# Mutating a nanobody against a flagellar export chaperone

The target was a flagellar export chaperone from Pseudomonadota: MNSAQTLMTYDAILAITGKMLAAAQNNKWDQLILLEQECRKLTDLLIKHDPEPILDKELLQKKVKIINQILADDAQIKAITEPWMIKLQDMLNANGHTRNLQHAYQPINNM

The starting nanobody, numbered sequentially along its chain: DVQLQASGGGSVQAGGSLRLSCVASQNLLTFLGLGWYRQVPGSQRERVALIVITRSDLAGSVEGRFTISRDNAKNSIYLQMNNLKPEDSAVYYCRAVLASVYWGQGTQVTVSS

In silico complex, binder last:
Amino acid sequence: MNSAQTLMTYDAILAITGKMLAAAQNNKWDQLILLEQECRKLTDLLIKHDPEPILDKELLQKKVKIINQILADDAQIKAITEPWMIKLQDMLNANGHTRNLQHAYQPINNM
Amino acid sequence: DVQLQASGGGSVQAGGSLRLSCVASQNLLTFLGLGWYRQVPGSQRERVALIVITRSDLAGSVEGRFTISRDNAKNSIYLQMNNLKPEDSAVYYCRAVLASVYWGQGTQVTVSS
């Protein structure tokens, strides 16, 4: 994947995390799940290969800035969903149902 | 210039656990990718784990046994290694990518039968 295609992928991920944050803030949980699935498809493309160094200082700074904003969105999304994940887990345990919601919404530090 | 300091290696018996640490000389949020590689003498370094943005990936041979994580406040990444096997014996290197590829000095992991 060349540098332009990689930057477009980061931009697409940022757009999705912005929409995910809005969905979480508005309690649109079904939309959040679908957006997470779209986000995963894009991040899978980045994981396939070792990240390459970027010698162009301005392009590097732009890419790092995009990554930092994605991480900020993700942290806010997790802060919103964590209390609900605990509540939902309590409800699922009481009913005997099993769902992998913790995997989908866990903070990056638990990955 | 970026410096990476790896630690936490040692000798354990098969089935044991170790936690590797790598401290970076700068904020982890500045890196394009962070990971762990390992090398057995006479072989090339192989990727064990990678973090990119919010995602992590583990080599198939260690999936389910190893976990990669980071602590941005301590500028550190970690490799939690559980259910260790003799074939996991190697020198483990942390790797960070920015304007160049940066490597830690390595930490030896030895797993005995």
């Amino acid at each position: 994947m060349n540098s332009a295609q990689t930057l477009m992928t980061y931009d697409a991920i940022l757009a999705i995390t912005g929409k995910m944050l809005a969905a979480a803030q508005n309690n649109k949980w079904d939309q959040l799940i679908l957006l997470e699935q779209e986000c995963r498809k894009l991040t899978d493309l980045l994981i396939k290969h070792d990240p390459e160094p970027i010698l162009d200082k301005e392009l590097l700074q732009k890419k790092v800035k995009i990554i930092n904003q994605i991480l900020a969105d993700d942290a806010q999304i997790k802060a919103i969903t964590e209390p609900w994940m605990i509540k939902l887990q309590d409800m699922l345990n009481a009913n005997g149902h099993t769902r992998n919601l913790q995997h989908a919404y866990q903070p990056i530090n638990n990955m | 210039d970026v410096q990476l300091q790896a630690s936490g290696g040692g000798s354990v018996q098969a089935g044991g656990s170790l936690r590797l640490s790598c401290v970076a000389s700068q904020n982890l949020l500045t890196f394009l990718g962070l990971g762990w590689y390992r090398q057995v003498p006479g072989s090339q370094r192989e990727r064990v784990a990678l973090i990119v943005i919010t995602r992590s990936d583990l080599a198939g041979s260690v999936e389910g046994r190893f976990t990669i994580s980071r602590d941005n406040a301590k500028n550190s990444i970690y490799l939690q290694m559980n259910n260790l096997k003799p074939e996991d014996s190697a020198v483990y290197y942390c790797r960070a990518v920015l304007a160049s590829v940066y490597w830690g000095q390595g930490t030896q992991v030895t797993v005995s039968s």

All structures and binding outcomes here were computed by a model, and none was measured experimentally.

## Arg55→Gly and Ser56→Asp

This CDR2 mutant was far inferior to the starting design by the score. Binder Arg55 had formed a salt bridge with target Asp44 and hydrogen bonds with Thr43 and the Arg40 backbone, whereas binder Ser56 only grazed target Ile47. The mutant could not be placed reliably. Removing a positive charge and adding a negative one near target Asp44 may both have hurt.

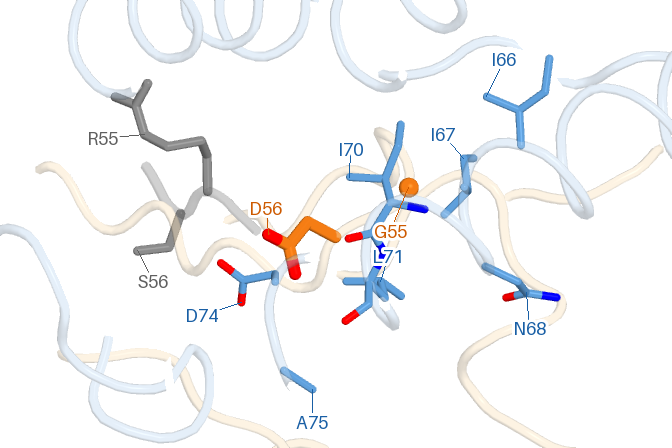
Arg55→Gly and Ser56→Asp, laid onto the earlier pose near target Ile67, Leu71 and Asp74, with old side chains gray, new ones orange and target residues blue. Here and below, any dashes link polar atoms that lie close in one sampled model; only those that persist from model to model count as bonds in the text.

## Leu29→Ser and Leu98→Phe

By the score, this pair was superior to the start and became the current lead. In CDR1, Leu29 had brushed target Val64, Asn68 and Leu71; the small, polar serine hydrogen-bonded to Asn68. In CDR3, Phe98 preserved the leucine's backbone hydrogen bond with target Ile54 and its contact with Leu60. Binder Thr30 also gained target Val64. Either mutation could have supplied the benefit.

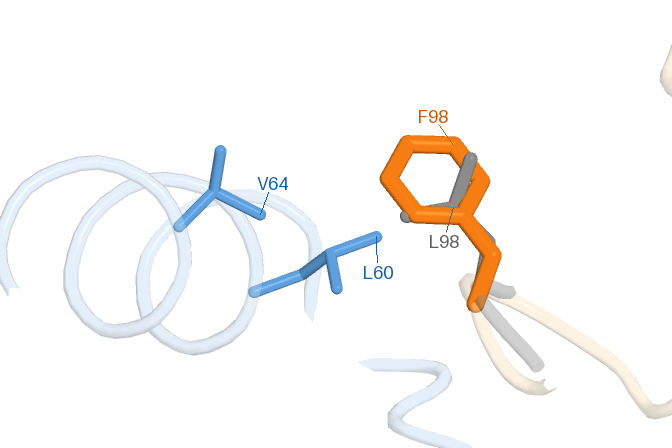
Leu98→Phe beside target Leu60 and Val64.

## Ile53→Leu

This CDR2 mutant was inferior to the current lead by the score. Ile53 had rested against target Tyr10 and Ile70, but the nanobody now adopted another pose, with leucine against target Asp74. An acidic side chain is a poor partner for a hydrocarbon, which may explain the decline.

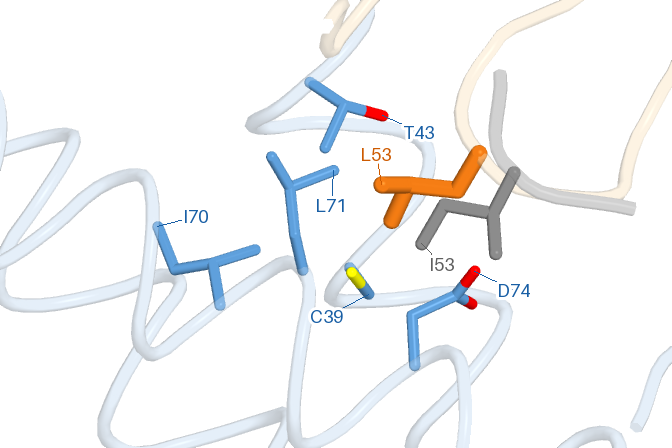
Ile53→Leu near target Ile70, Leu71 and Asp74, with the old binder laid onto the new pose.

## Val97→Leu

Lengthening this CDR3 side chain gave an inferior mutant by the score. Valine had lain along target Pro51, Glu52 and Pro53. Leucine met target Leu46 instead, in a changed pose, suggesting that this loop did not readily accommodate extra hydrophobic bulk.

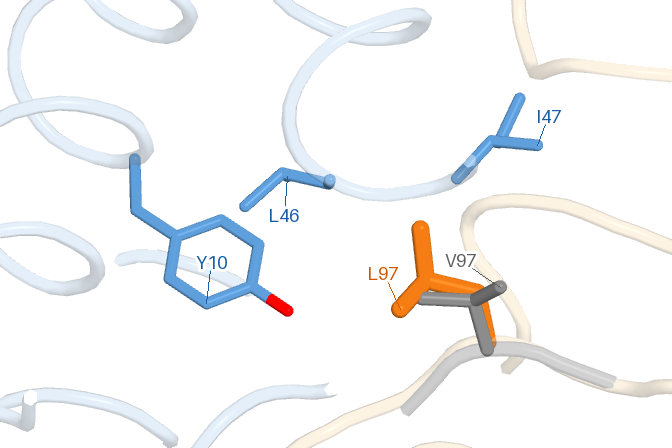
Val97→Leu near target Tyr10, Leu46 and Ile47, with the old binder laid onto the new pose.

## Ile53→Leu and Asp57→Asn

The score put this CDR2 pair level with the current lead, which was retained. Leu53 kept the isoleucine's contacts with target Tyr10 and Ile70 and added Ile13 and Ile67. Asn57 leaned on target Ile47, as the aspartate had. Leucine could therefore fit the hydrophobic patch, though touching more residues brought no evident gain.

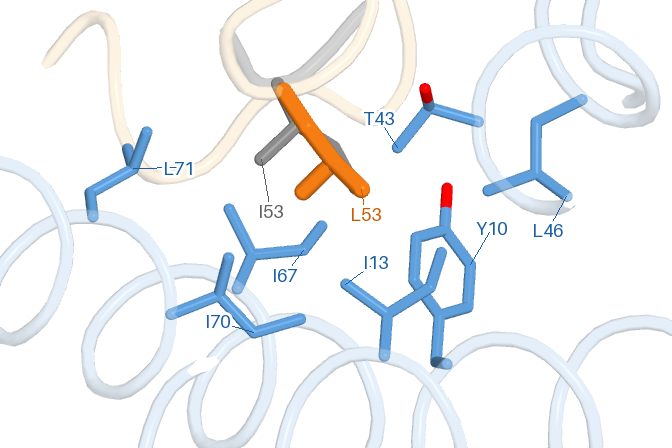
Ile53→Leu among target Tyr10, Ile13, Ile67 and Ile70.

## Val97→Ile

This mutant proved inferior to the current lead by the score. The pose changed, and isoleucine traded valine's contacts with target Pro51, Glu52 and Pro53 for glancing ones with Tyr10 and Ile47. Since isoleucine shares valine's β-branching, preserving that shape was apparently insufficient.

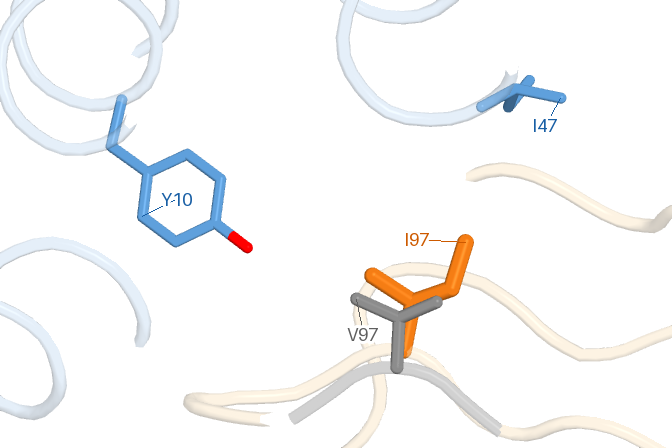
Val97→Ile near target Tyr10 and Ile47, with the old binder laid onto the new pose.

## Ile53→Leu and Phe98→Leu

Together, these mutations were far inferior by the score. Leu53 again reached target Tyr10, Ile13, Ile67 and Ile70, and Leu98 kept phenylalanine's contacts with target Ile54 and Leu60. Binder Thr30 lost target Val64, but that hardly explained so large a drop. The result hinted that the aromatic ring mattered, although its removal was not tested alone.

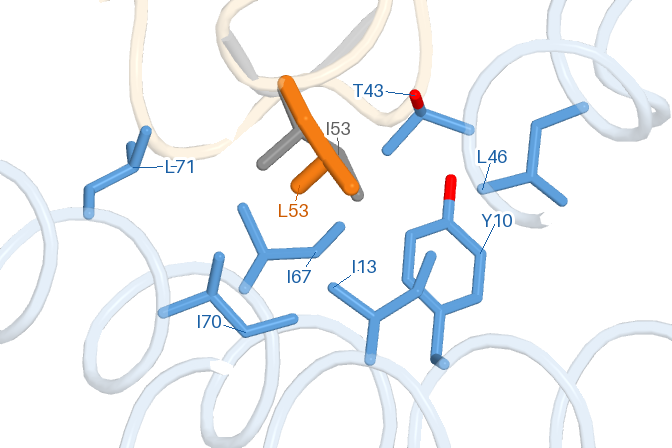
Ile53→Leu facing target Tyr10, Ile13, Ile67 and Ile70.

## Asp57→Asn

On its own, this mutation left the score essentially unchanged and was not kept. Aspartate and asparagine, which are similar in size, both rested against target Ile47. The negative charge seemed to contribute little in this pose.

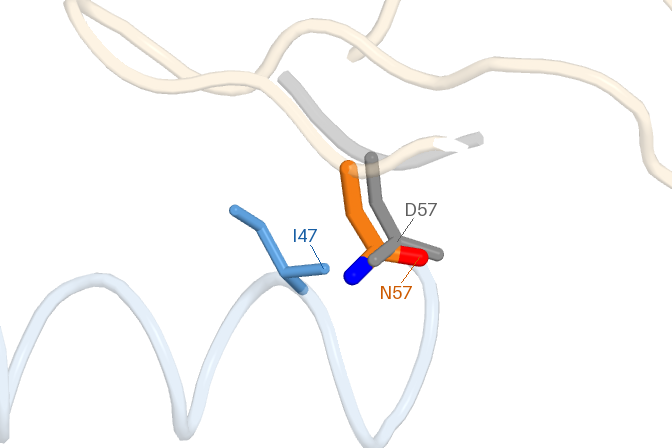
Asp57→Asn beside target Ile47.

## Leu32→Lys and Arg55→Lys

The double lysine mutant was far inferior to the current lead by the score. Leu32, in CDR1, had nestled against target Ile54 and Leu60, while binder Arg55 paired with target Asp44. No dependable binding arrangement emerged. Lysine at 32 may have brought charge to a greasy surface; at 55 it preserved the charge but lacked arginine's broad hydrogen-bonding group.

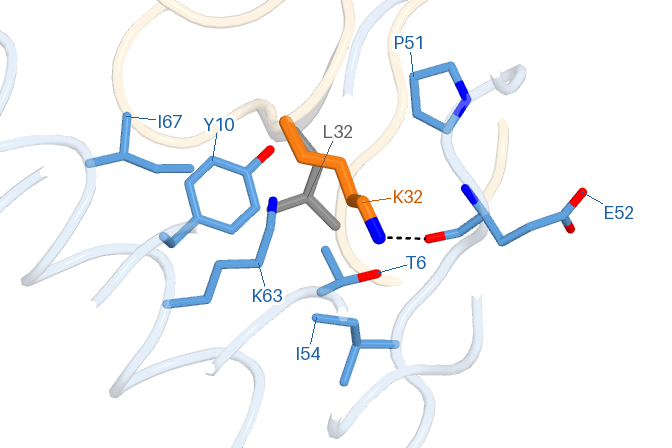
Leu32→Lys near target Tyr10, Ile54 and Lys63.

## Thr30→Met and Ile53→Leu

Judged by the score, this combination was inferior to the current lead. The nanobody docked differently: CDR1 position 30 exchanged threonine's contact with target Val64 for methionine's light touch on Leu71. Leu53 left target Tyr10 and lay against Ile70 and Asp74. Leucine alone had also altered the pose, so methionine could not be singled out.

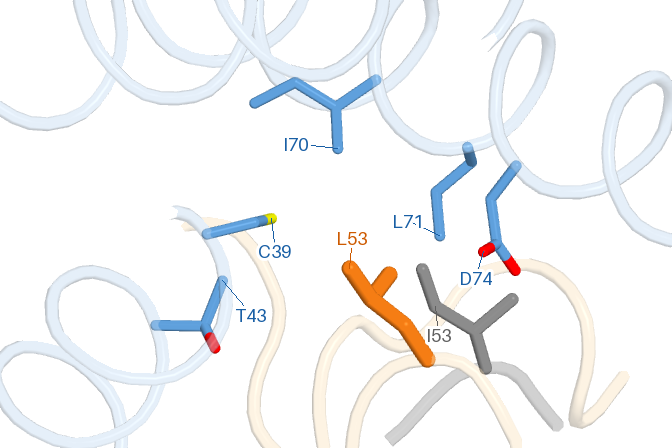
Ile53→Leu near target Ile70, Leu71 and Asp74, with the old binder laid onto the new pose.

## Val97→Lys

Lysine was superior to valine by the score, and this mutant became the current lead. It gave up valine's contacts with target Pro51, Glu52 and Pro53 for a salt bridge with Asp50. The pose shifted, bringing binder Ser29 against target Val64 and Ile67, while binder Leu32 left target Ile54 and Leu60. A flexible, positive side chain probably suited this acidic loop in a way that leucine and isoleucine could not.

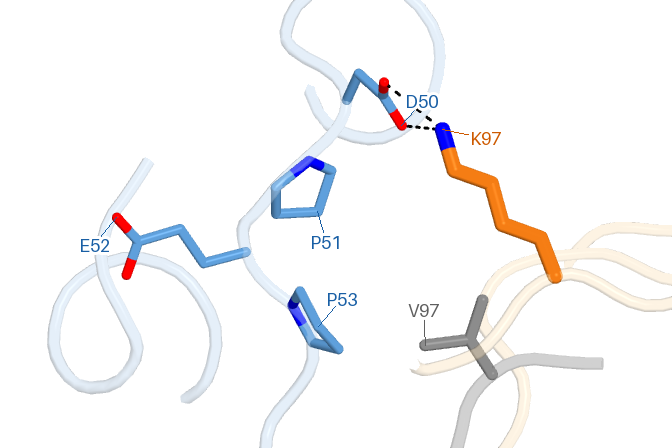
Val97→Lys beside target Asp50, Pro51, Glu52 and Pro53.

## Ala99→Gly

Removing this CDR3 methyl group produced a superior mutant by the score, and it took over as the current lead. Alanine had skimmed target Pro53 and Leu55; glycine skimmed only Pro53. Elsewhere, binder Asn27 gained target Val64, and framework Tyr37 and Arg47 hydrogen-bonded to the backbone of target Met111, although binder Ile53 lost target Ile70. Glycine's backbone freedom may have let the nanobody settle more favorably.

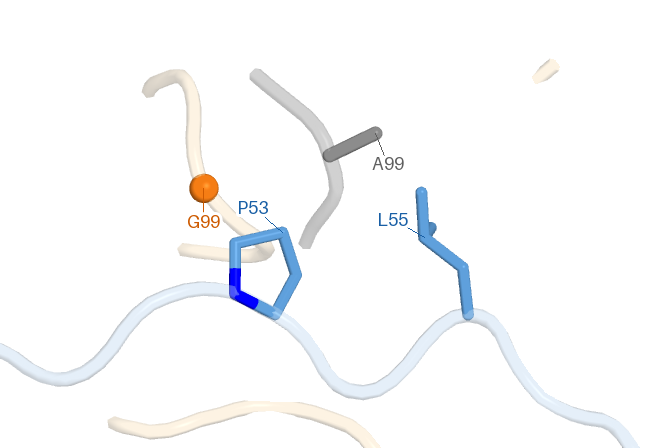
Ala99→Gly near target Pro53 and Leu55.

## Ser56→Thr

By the score, this CDR2 mutant was comparable to the current lead, which stayed in place. Serine had scarcely reached target Ile108, and threonine found no consistent partner. Binder Arg47 lost its hydrogen bond to target Met111 without apparent cost. The side chain at 56 seemed peripheral.

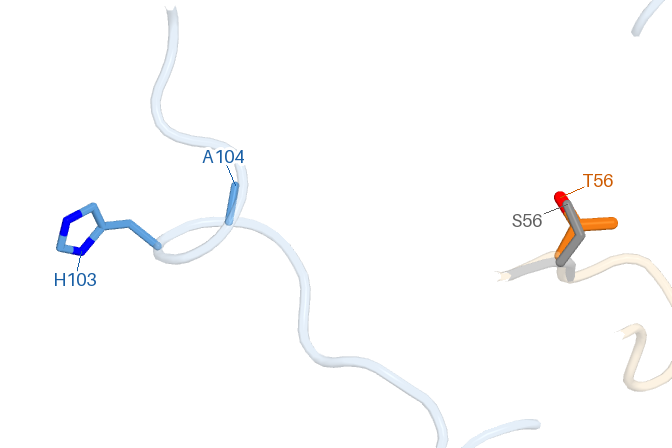
Ser56→Thr near target His103 and Ala104.

## Ile53→Leu and Arg95→Trp

This mutant was superior by the score and replaced the current lead. Ile53 had retained only target Tyr10, whereas leucine also engaged Ile13, Ile67 and Ile70. In CDR3, arginine's marginal contact with target Met111 gave way to tryptophan packing against it, a favorable pairing of aromatic ring and methionine. Leucine had not helped in earlier backgrounds, so tryptophan may have been important, but neither was tested separately here.

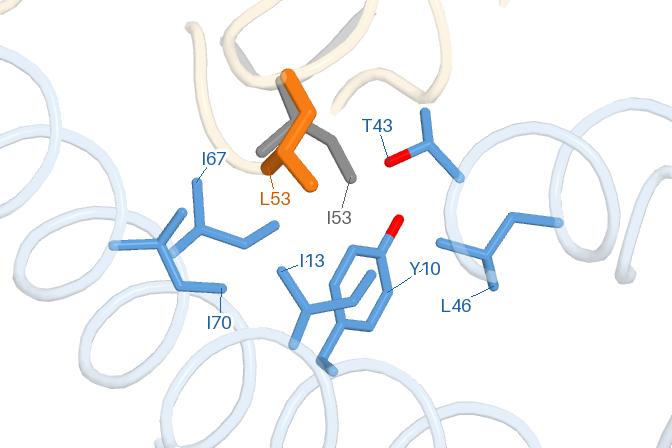
Ile53→Leu surrounded by target Tyr10, Ile13, Ile67 and Ile70.

## Ser29→His and Leu53→Trp

The score rated these larger side chains far inferior to those of the current lead. In a different pose, His29 met target Leu71, abandoning serine's contacts with Val64 and Ile67 and its hydrogen bond to Asn68. Trp53 kept leucine's partners, added target Leu71 and Asp74, and hydrogen-bonded to Thr43. Despite those additions, one or both rings may have been too bulky for the previous arrangement.

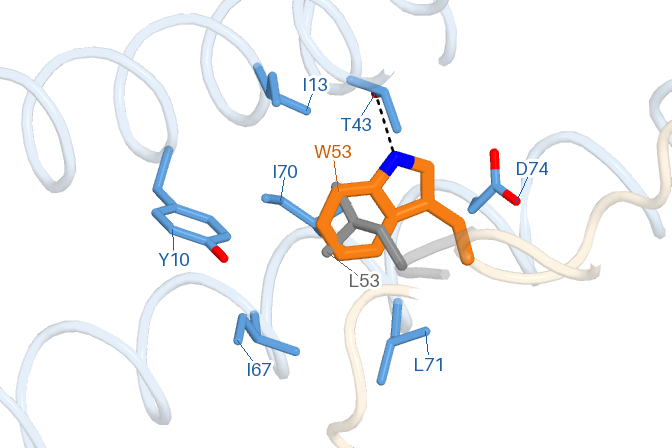
Leu53→Trp among target Tyr10, Ile13, Thr43, Ile67, Ile70, Leu71 and Asp74.

## Asp57→Glu and Gly99→Val

This pair came out inferior to the current lead by the score. Asp57 had lain against target Pro107 and Ile108; in the mutant's altered pose, glutamate approached the like-charged target Asp44. Val99 met target Leu60, Lys63, Val64 and Ile67, where glycine had only brushed Pro53. Charge repulsion or a stiffer CDR3 could have outweighed the new packing.

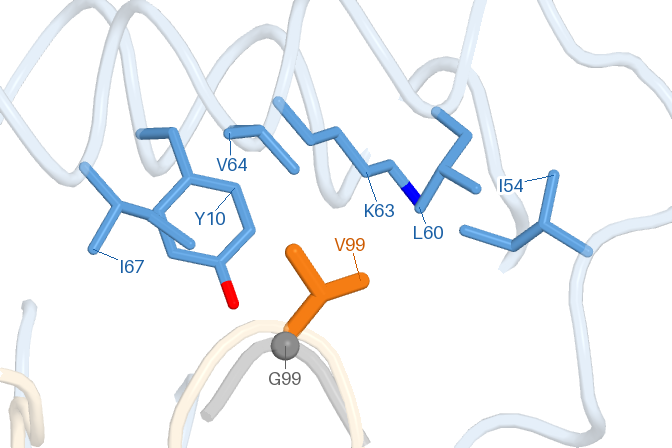
Gly99→Val near target Leu60, Lys63, Val64 and Ile67, with the old binder laid onto the new pose.

## Gly33→Lys and Arg55→Asn

These mutations made the design far inferior by the score. CDR1 position 33 went from grazing target Met111 to grazing Ile47. Asn55 only approached target Arg40 and Thr43, losing arginine's salt bridge with Asp44, hydrogen bond to the Gln106 backbone and contact with Ile108. Binder Tyr37 and Arg47 also lost their hydrogen bonds to the target's C-terminal tail. Both the missing arginine and crowding by lysine were plausible causes.

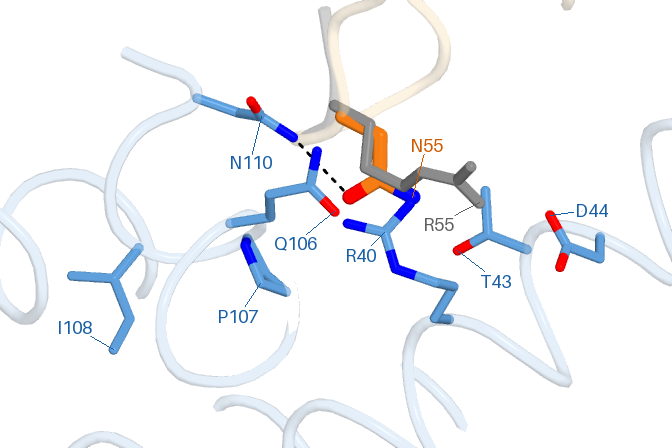
Arg55→Asn near target Arg40, Thr43, Asp44, Gln106 and Ile108.

## The best design and what the target favored

The best design carried Leu29→Ser, Ile53→Leu, Arg95→Trp, Val97→Lys, Leu98→Phe and Ala99→Gly. It was far superior to the start by the score, with a confidently predicted interface.

Its sequence was: DVQLQASGGGSVQAGGSLRLSCVASQNLSTFLGLGWYRQVPGSQRERVALIVLTRSDLAGSVEGRFTISRDNAKNSIYLQMNNLKPEDSAVYYCWAKFGSVYWGQGTQVTVSS

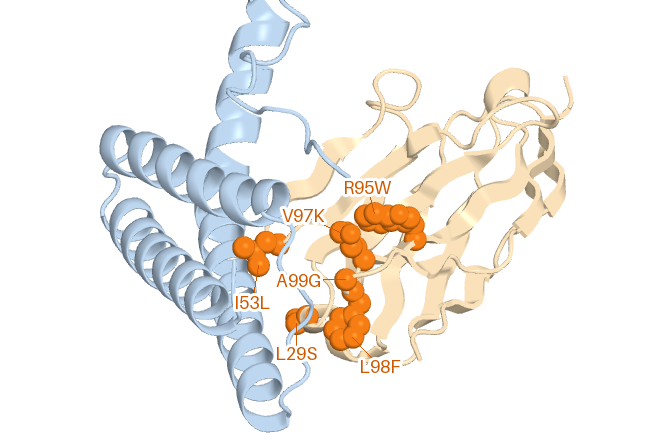
The whole final complex, with the target pale blue, the binder pale orange and side chains that differ from the start as orange spheres.

The predictions favored positive binder side chains opposite two target aspartates: Lys97 at Asp50 and Arg55 at Asp44. Lysine's benefit was shown by a single mutation. Every mutant lacking Arg55 fared far worse, although each carried a second change.

They also favored a medium-sized aliphatic residue at binder position 53, facing target Tyr10, Ile13, Ile67 and Ile70, and a small polar one at 29, able to hydrogen-bond to target Asn68. In CDR3, the preferred combination placed Trp95 against target Met111 and Phe98 against target Pro53 and Leu55, followed by a flexible Gly99. Binder Leu32, Leu50 and Val52 gave the target's tail further hydrophobic cover, while framework Tyr37 and Arg47 bonded to its backbone.

The predictions argued against larger aliphatic residues at binder position 97. Less directly, since the mutations came in pairs, they discouraged bulky rings at 29 and 53, lysine at 32 or 33, valine at 99 and added acidity near target Asp44. Conservative changes such as Ser56→Thr and Asp57→Asn were tolerated, but offered no predicted gain in binding.